# A helical minibinder against a Chloroflexota head decoration protein

The site on this head decoration protein from Chloroflexota posed a mixed chemical problem: a binder had to cover aliphatic and aromatic side chains on β-strands while accommodating the charged groups and loops around them.

Target sequence: MMQQEANGVKWMYGQVAVAAADDTDSDGAALDMQDYDGAFFVVPIEDSVATGVATLTAKQCDTSGGIYAALSGAVATATSATNDDLNTKLLIVDVYRPQERYLKANVKSVTANIAFGTLYQFAYKGRKSPVAQIAAEVAQLTCVASPAEA

Starting binder, 91 residues: SKEKEFEDIGKEIEKLEKEKAGKPLFVRTLVKDAKLIHKVFKIMLDALMKKVEAQDDKDSDDYKKYAEQYNNLLDLSIEILQGMIQVIKQN

This is the structural model for those sequences.
Amino acid sequence: MMQQEANGVKWMYGQVAVAAADDTDSDGAALDMQDYDGAFFVVPIEDSVATGVATLTAKQCDTSGGIYAALSGAVATATSATNDDLNTKLLIVDVYRPQERYLKANVKSVTANIAFGTLYQFAYKGRKSPVAQIAAEVAQLTCVASPAEA
Amino acid sequence: SKEKEFEDIGKEIEKLEKEKAGKPLFVRTLVKDAKLIHKVFKIMLDALMKKVEAQDDKDSDDYKKYAEQYNNLLDLSIEILQGMIQVIKQN
């Protein structure tokens, strides 16, 4: 597991690639937000089967090993319309000013098989506003500020 | 400039991709992912700049909002990608 602190960003390997399944529900590693203002979570979709739904969710807790609660609106979801249409696209969630010390990402698949690549997570310091939602080579980008628990 | 730094990161990633032979699988995966993430950040930055350029009034709240979002994303993308490059180079 690699961690890097440079230029005010701590990055962390959140989770290894997850093999194709239609029932994935897997948490990444806890990210300590002490001294950081926000976190950025990125996961590639490596394979999609039509009707499959891929979801990246951010969760929080006040202890590293506690029971994490989902953050309202901190979710990026993409649904496959045709086989392979999500391949090599990203799910991205950006959480600014979480209310608890620890964050975790969760990756989930339902309905049909989705394979996920490596989950990356970055704690960063200093940002005044969330990045706007932008569609392009990204399956879904979601940015939230100071989200409540779901 | 920060835009020049971002462009130079793209060139550095291309250099690292050409030099990846003989590196552990973990390192080669990081190079591939850094390239993809750089491309996505570029698309996002271009979209935000188009929103900035669409504002007629540079004193408006919308101009300030989109310009701030652009600058914040540019700073964040540079920090993330430089961190990834550091790990790639040290392995």
């Amino acid at each position: 597991m690699m961690q890097q602190e440079a230029n005010g960003v701590k990055w962390m390997y959140g989770q290894v690639a997850v093999a194709a399944a239609d029932d994935t529900d897997s948490d990444g590693a806890a990210l300590d937000m002490q001294d950081y203002d926000g976190a950025f979570f990125v996961v590639p979709i490596e394979d999609s089967v039509a009707t499959g739904v891929a979801t990246l969710t951010a969760k929080q807790c006040d202890t590293s090993g506690g029971i994490y609660a989902a953050l309202s609106g901190a979710v990026a979801t993409a649904t496959s319309a045709t086989n392979d249409d999500l391949n090599t696209k990203l799910l991205i969630v950006d959480v600014y000013r979480p209310q608890e010390r620890y964050l975790k990402a969760n990756v989930k698949s339902v309905t049909a098989n989705i394979a996920f690549g490596t989950l990356y997570q970055f704690a960063y310091k200093g940002r005044k506003s969330p990045v706007a939602q932008i569609a392009a080579e990204v399956a879904q980008l979601t940015c939230v500020a100071s989200p409540a628990e779901a | 400039s920060k835009e020049k730094e971002f462009e130079d990161i793209g060139k550095e990633i291309e250099k690292l991709e050409k030099e990846k032979a003989g590196k552990p699988l973990f390192v080669r995966t990081l190079v591939k992912d850094a390239k993809l993430i750089h491309k996505v950040f570029k698309i996002m930055l271009d979209a935000l700049m188009k929103k900035v350029e669409a504002q007629d009034d540079k004193d408006s709240d919308d101009y300030k909002k989109y310009a701030e979002q652009y600058n914040n994303l540019l700073d964040l993308s540079i920090e993330i990608l430089q961190g990834m490059i550091q790990v790639i180079k040290q392995n």

The binder met the site with helices 2 and 3. Each variant was made from, and compared with, the best design so far, called the incumbent. All structures and binding effects were model predictions, and experiments might show something different.

## Helix 2 beside the target's glutamates

Changing isoleucine 43 to lysine raised predicted affinity sharply. The isoleucine had rested against target loop residues Ala136 and Glu137, whereas the lysine formed a salt bridge with Glu137, and binder Leu36 and Ile37 gained contacts with target Pro44 and Val42, respectively. Either the charge pairing or the removal of a bulky hydrophobic group from beside a carboxylate could have helped. This variant became the incumbent.

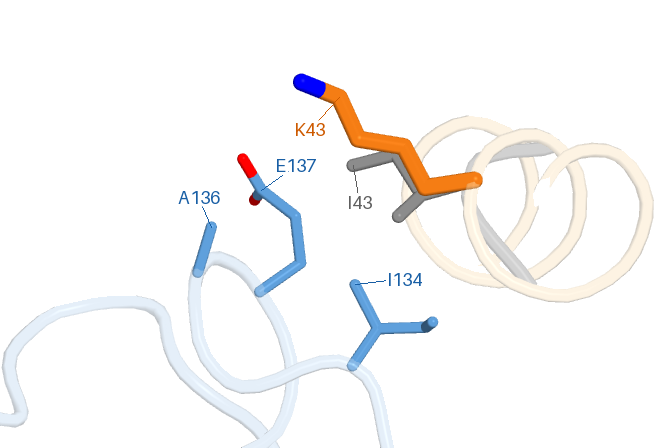
Isoleucine 43 to lysine near target Ile134, Ala136 and Glu137, with the old side chain gray, the new one orange and target residues blue. Only one of the repeated predictions is pictured each time, with dashes for its possible hydrogen bonds; the text goes by what most predictions agree on, which may be fewer bonds.

Replacing aspartate 33 with histidine lowered predicted affinity. The aspartate had hydrogen-bonded to target Tyr120, despite lying near the like charge of Glu46. Histidine bonded to both and also touched target Pro44 and Thr118, so its own contacts did not explain the fall. Elsewhere, binder Leu36 and Asn72 lost their respective contacts with target Pro44 and Lys128.

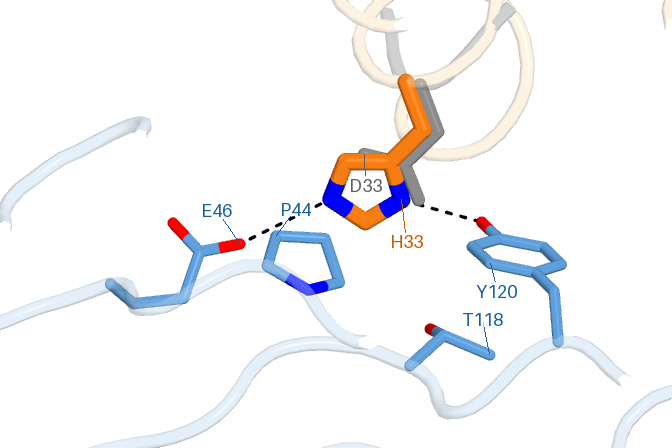
Aspartate 33 to histidine, with target Pro44, Glu46, Thr118 and Tyr120.

With aspartate 33 changed to isoleucine, predicted affinity fell steeply. Isoleucine still lay against target Tyr120 but could not hydrogen-bond to it, and neighbouring binder Lys32 lost its salt bridge to target Glu46. These polar losses may explain why it fared worse than histidine. Asp33 stayed.

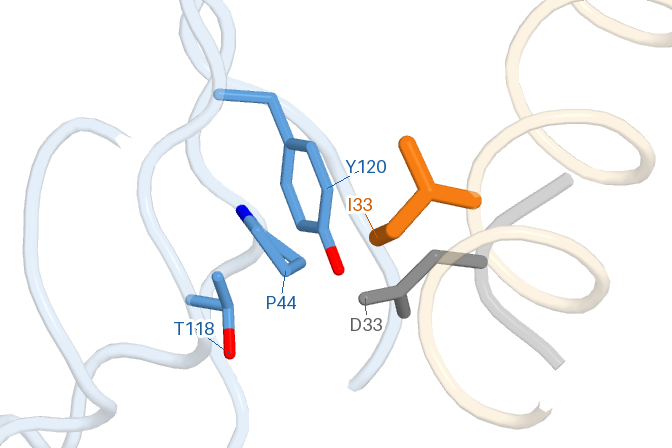
Aspartate 33 to isoleucine, with target Pro44, Thr118 and Tyr120.

The edit of lysine 32 to histidine reduced predicted affinity. The salt bridge to target Glu46 disappeared, and no persistent contact replaced it. Histidine, shorter and mostly neutral, was probably a poor partner for the carboxylate, and the incumbent kept Lys32.

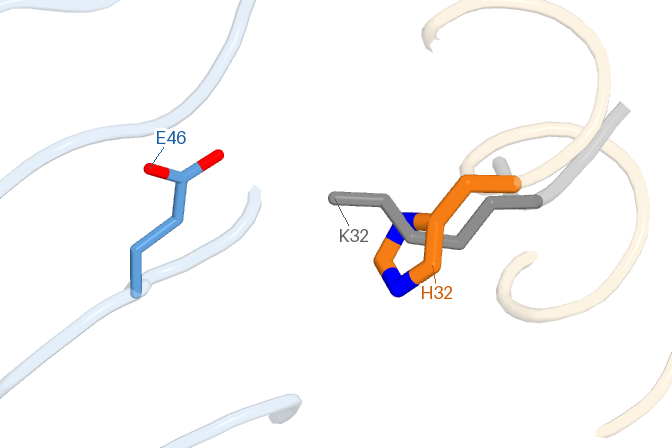
Lysine 32 to histidine beside target Glu46.

## Helix 3 against a target loop

Predicted affinity dropped markedly when glutamine 69 was changed to valine. Glutamine had leaned on target Val131, while valine only grazed the loop from Pro130 to Ala132. The short, branched side chain apparently lacked the necessary reach, and the edit was discarded.

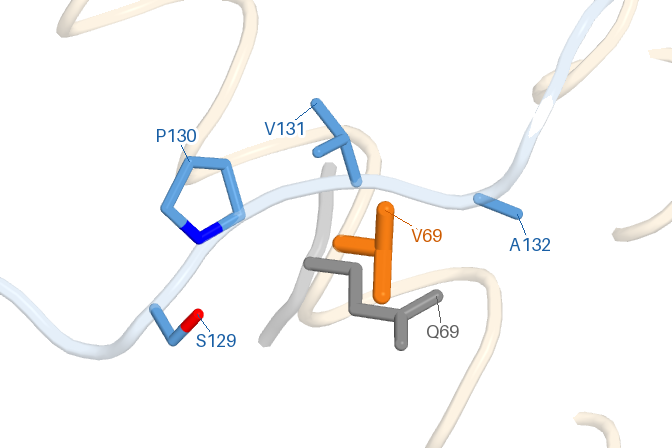
Glutamine 69 to valine along target Ser129, Pro130, Val131 and Ala132.

## Helix 2 across the strands

Changing leucine 30 to glutamine caused a large fall in predicted affinity. Leucine had nestled against target Trp11 and Tyr120; glutamine instead contacted Tyr13 and hydrogen-bonded to it. The new bond seemed poor compensation for uncovering those aromatic rings, and Leu30 was retained.

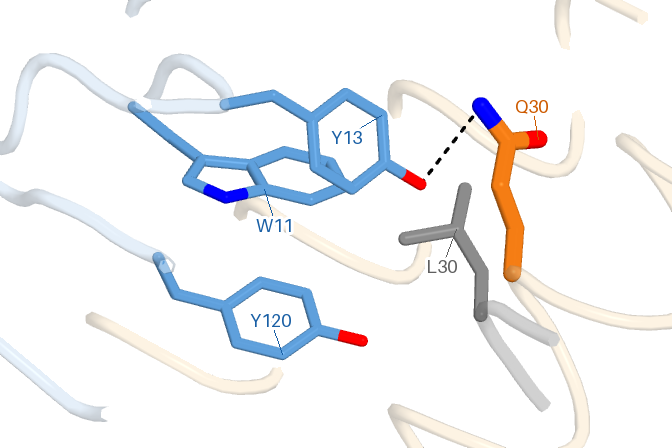
Leucine 30 to glutamine among target Trp11, Tyr13 and Tyr120.

Predicted affinity declined with the edit of leucine 36 to methionine. Leucine had spanned target Pro44, Thr88 and Leu90, but methionine kept only Leu90. Although both are hydrophobic, the branched tip of leucine probably fitted this patch better than a flexible, unbranched chain.

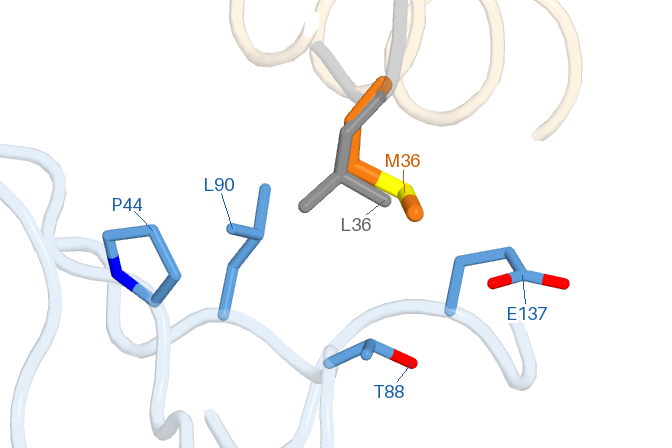
Leucine 36 to methionine, with target Pro44, Thr88, Leu90 and Glu137.

Converting leucine 36 to tyrosine lowered predicted affinity greatly. Tyrosine touched target Leu90 and hydrogen-bonded to the backbone of Thr88, but gave up Pro44, and binder Ile37 parted from target Val42. The large ring may have disturbed the seating of the helix. Leu36 remained in place.

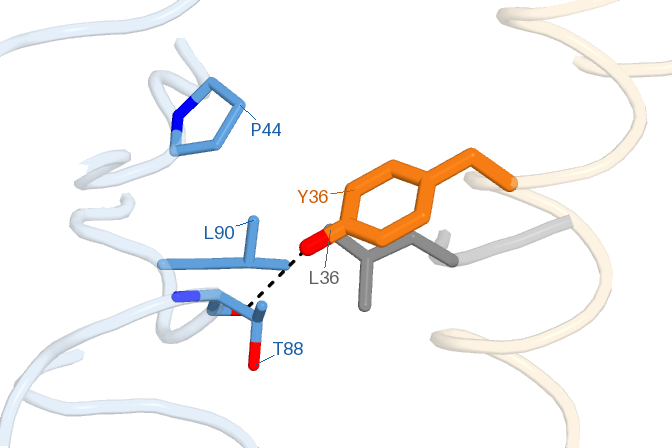
Leucine 36 to tyrosine, with target Pro44, Thr88 and Leu90.

Shortening valine 40 to alanine left predicted affinity about the same. Alanine preserved the contact with target Leu90 but not that with Glu137, while binder Leu36 lost touch with target Pro44 and Leu90. The bulk of valine thus appeared dispensable, although the incumbent was not replaced.

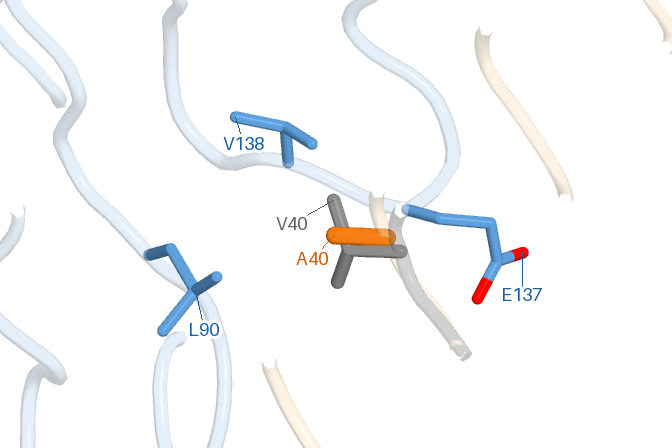
Valine 40 to alanine near target Leu90, Glu137 and Val138.

## The helix 3 face and the adjoining side of helix 2

One variant combined glutamate 79 to isoleucine with isoleucine 80 to tryptophan, and its predicted affinity fell sharply. Ile79 kept the contact with target Val9 and added Asn7. Trp80 retained target Phe40 and Phe122 and extended to Trp11, Val42 and Tyr120, but binder Ile37 and Leu76 lost their respective contacts with target Val42 and Phe40. The indole may have crowded its neighbours, though its effect could not be separated from the loss of the glutamate. Neither edit was kept.

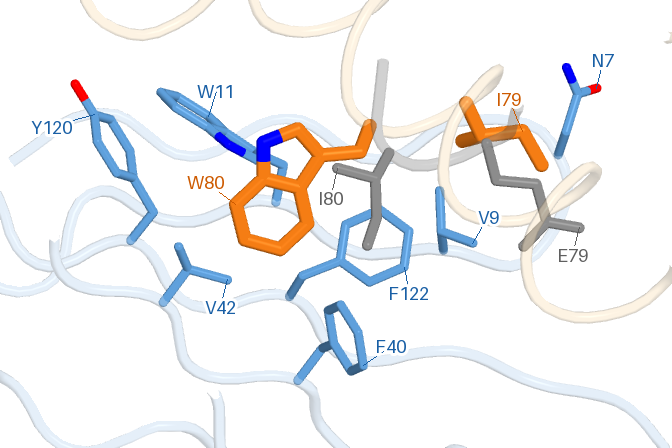
Glutamate 79 to isoleucine and isoleucine 80 to tryptophan, with target residues including Val9, Trp11, Phe40 and Phe122.

Pairing valine 40 to glycine with glycine 83 to leucine increased predicted affinity. On helix 3, Gly83 had made no lasting contact, whereas leucine reached target Gln4, Val9 and Trp11. On helix 2, Gly40 scarcely brushed target Leu90 and Val138, and binder Lys43 lost its salt bridge to target Glu137. The newly covered strand surface plausibly outweighed these losses, but neither edit was tested alone. Both passed into the new incumbent.

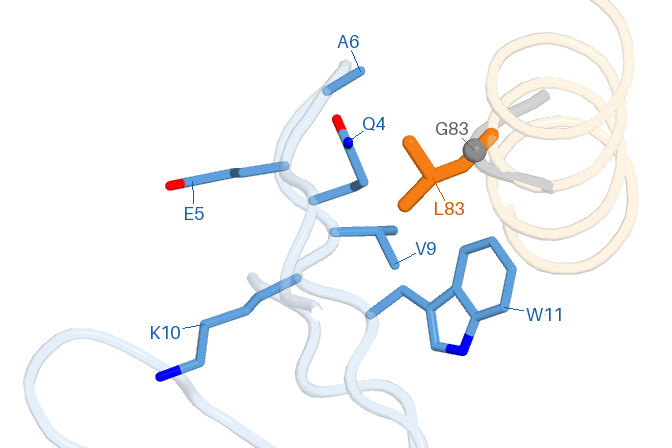
Glycine 83 to leucine, with target residues including Gln4, Val9 and Trp11.

Changing leucine 83 to isoleucine made no appreciable difference to predicted affinity. Isoleucine covered the same target residues, Gln4, Val9 and Trp11, and also met Ala6. This patch seemed to accept either aliphatic shape, and Leu83 was carried forward.

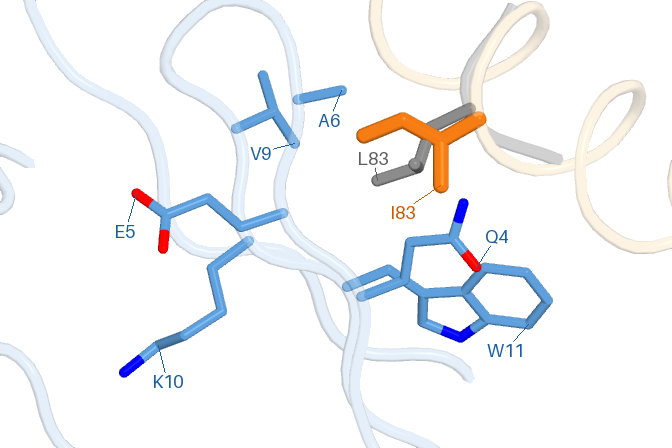
Leucine 83 to isoleucine, with target residues including Gln4, Ala6, Val9 and Trp11.

When lysine 43 was trimmed to alanine, predicted affinity rose. The lysine, already without its salt bridge, had simply lain against target Glu137, and alanine did the same, so the contacts offered no clear explanation. Alanine may have spared the cost of ordering a long side chain, or steadied helix 2 near Gly40. This variant became the incumbent.

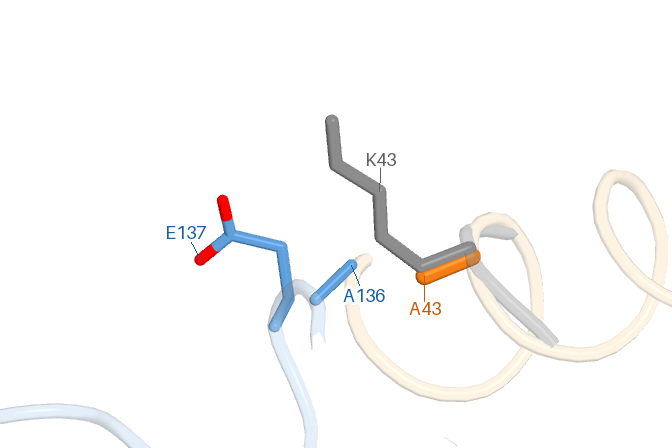
Lysine 43 to alanine beside target Ala136 and Glu137.

The edit of isoleucine 80 to leucine brought predicted affinity down. Leucine maintained the contacts with target Phe40 and Phe122 and added Val9, while binder Ala47 on helix 2 separated from target Ile134. The altered branching may have shifted how the helices sat together, though the local contacts showed no defect. Ile80 was kept.

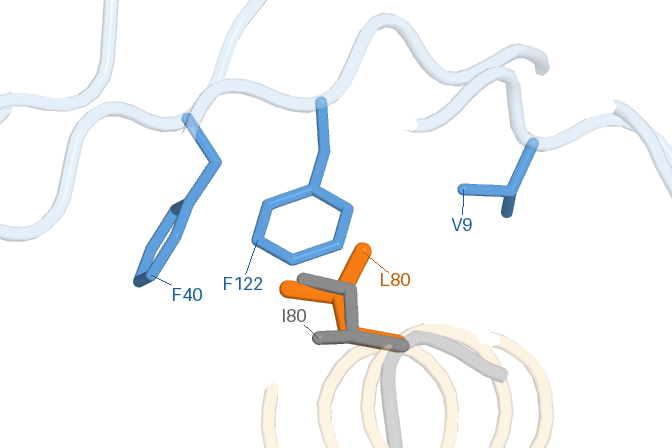
Isoleucine 80 to leucine among target Val9, Phe40 and Phe122.

Predicted affinity was essentially unchanged by the edit of asparagine 72 to histidine. This helix 3 position traded its contact with target Lys128 for contacts with Tyr124 and Arg127. The exchange between polar side chains appeared roughly even, and the incumbent stood.

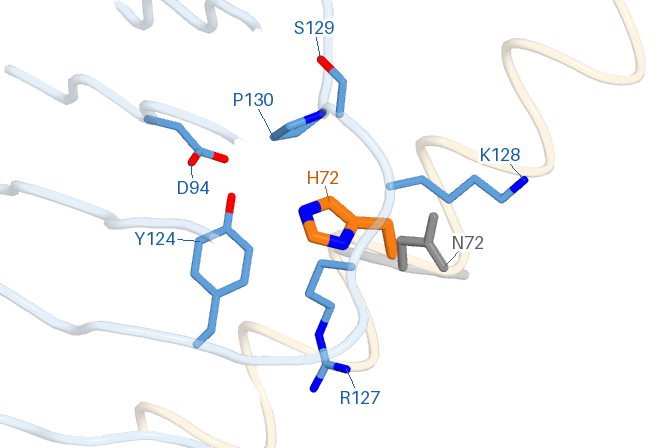
Asparagine 72 to histidine, with target residues including Tyr124, Arg127 and Lys128.

## The whole interface

The best design carried valine 40 to glycine, isoleucine 43 to alanine and glycine 83 to leucine. Its predicted affinity was far above that of the starting binder, and its interface was modelled with confidence.

Final sequence: SKEKEFEDIGKEIEKLEKEKAGKPLFVRTLVKDAKLIHKGFKAMLDALMKKVEAQDDKDSDDYKKYAEQYNNLLDLSIEILQLMIQVIKQN

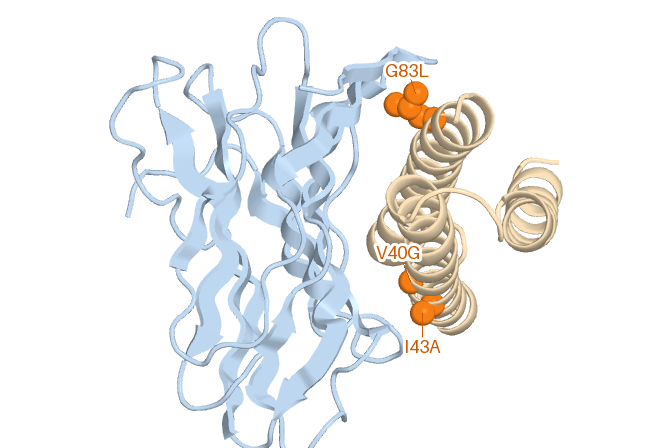
The final complex, with the target pale blue, the binder pale orange and side chains that differ from the start as orange spheres.

The predictions favoured a binder with branched aliphatic side chains over the strands: Leu30 against target Trp11 and Tyr120, Leu36 against target Pro44 and Thr88, and Ile80 against target Phe40 and Phe122. Leucine or isoleucine at binder position 83, tested only alongside Gly40, covered target Val9 and Trp11. Binder Phe41, Met44 and Met84 also made hydrophobic contacts but were never varied.

Among the polar positions, the predictions favoured a positive Lys32 for target Glu46, Asp33 hydrogen-bonded to target Tyr120, and the long Gln69, which bonded to the backbone of target Pro130 in the final model. Small residues sufficed at binder positions 40 and 43, and position 72 accepted asparagine or histidine. The changes to avoid were glutamine at 30, branched hydrophobic residues at 33 or 69, histidine at 32 or 33, and reshaped side chains at 36 or 80, even when these offered a new hydrogen bond or additional contacts.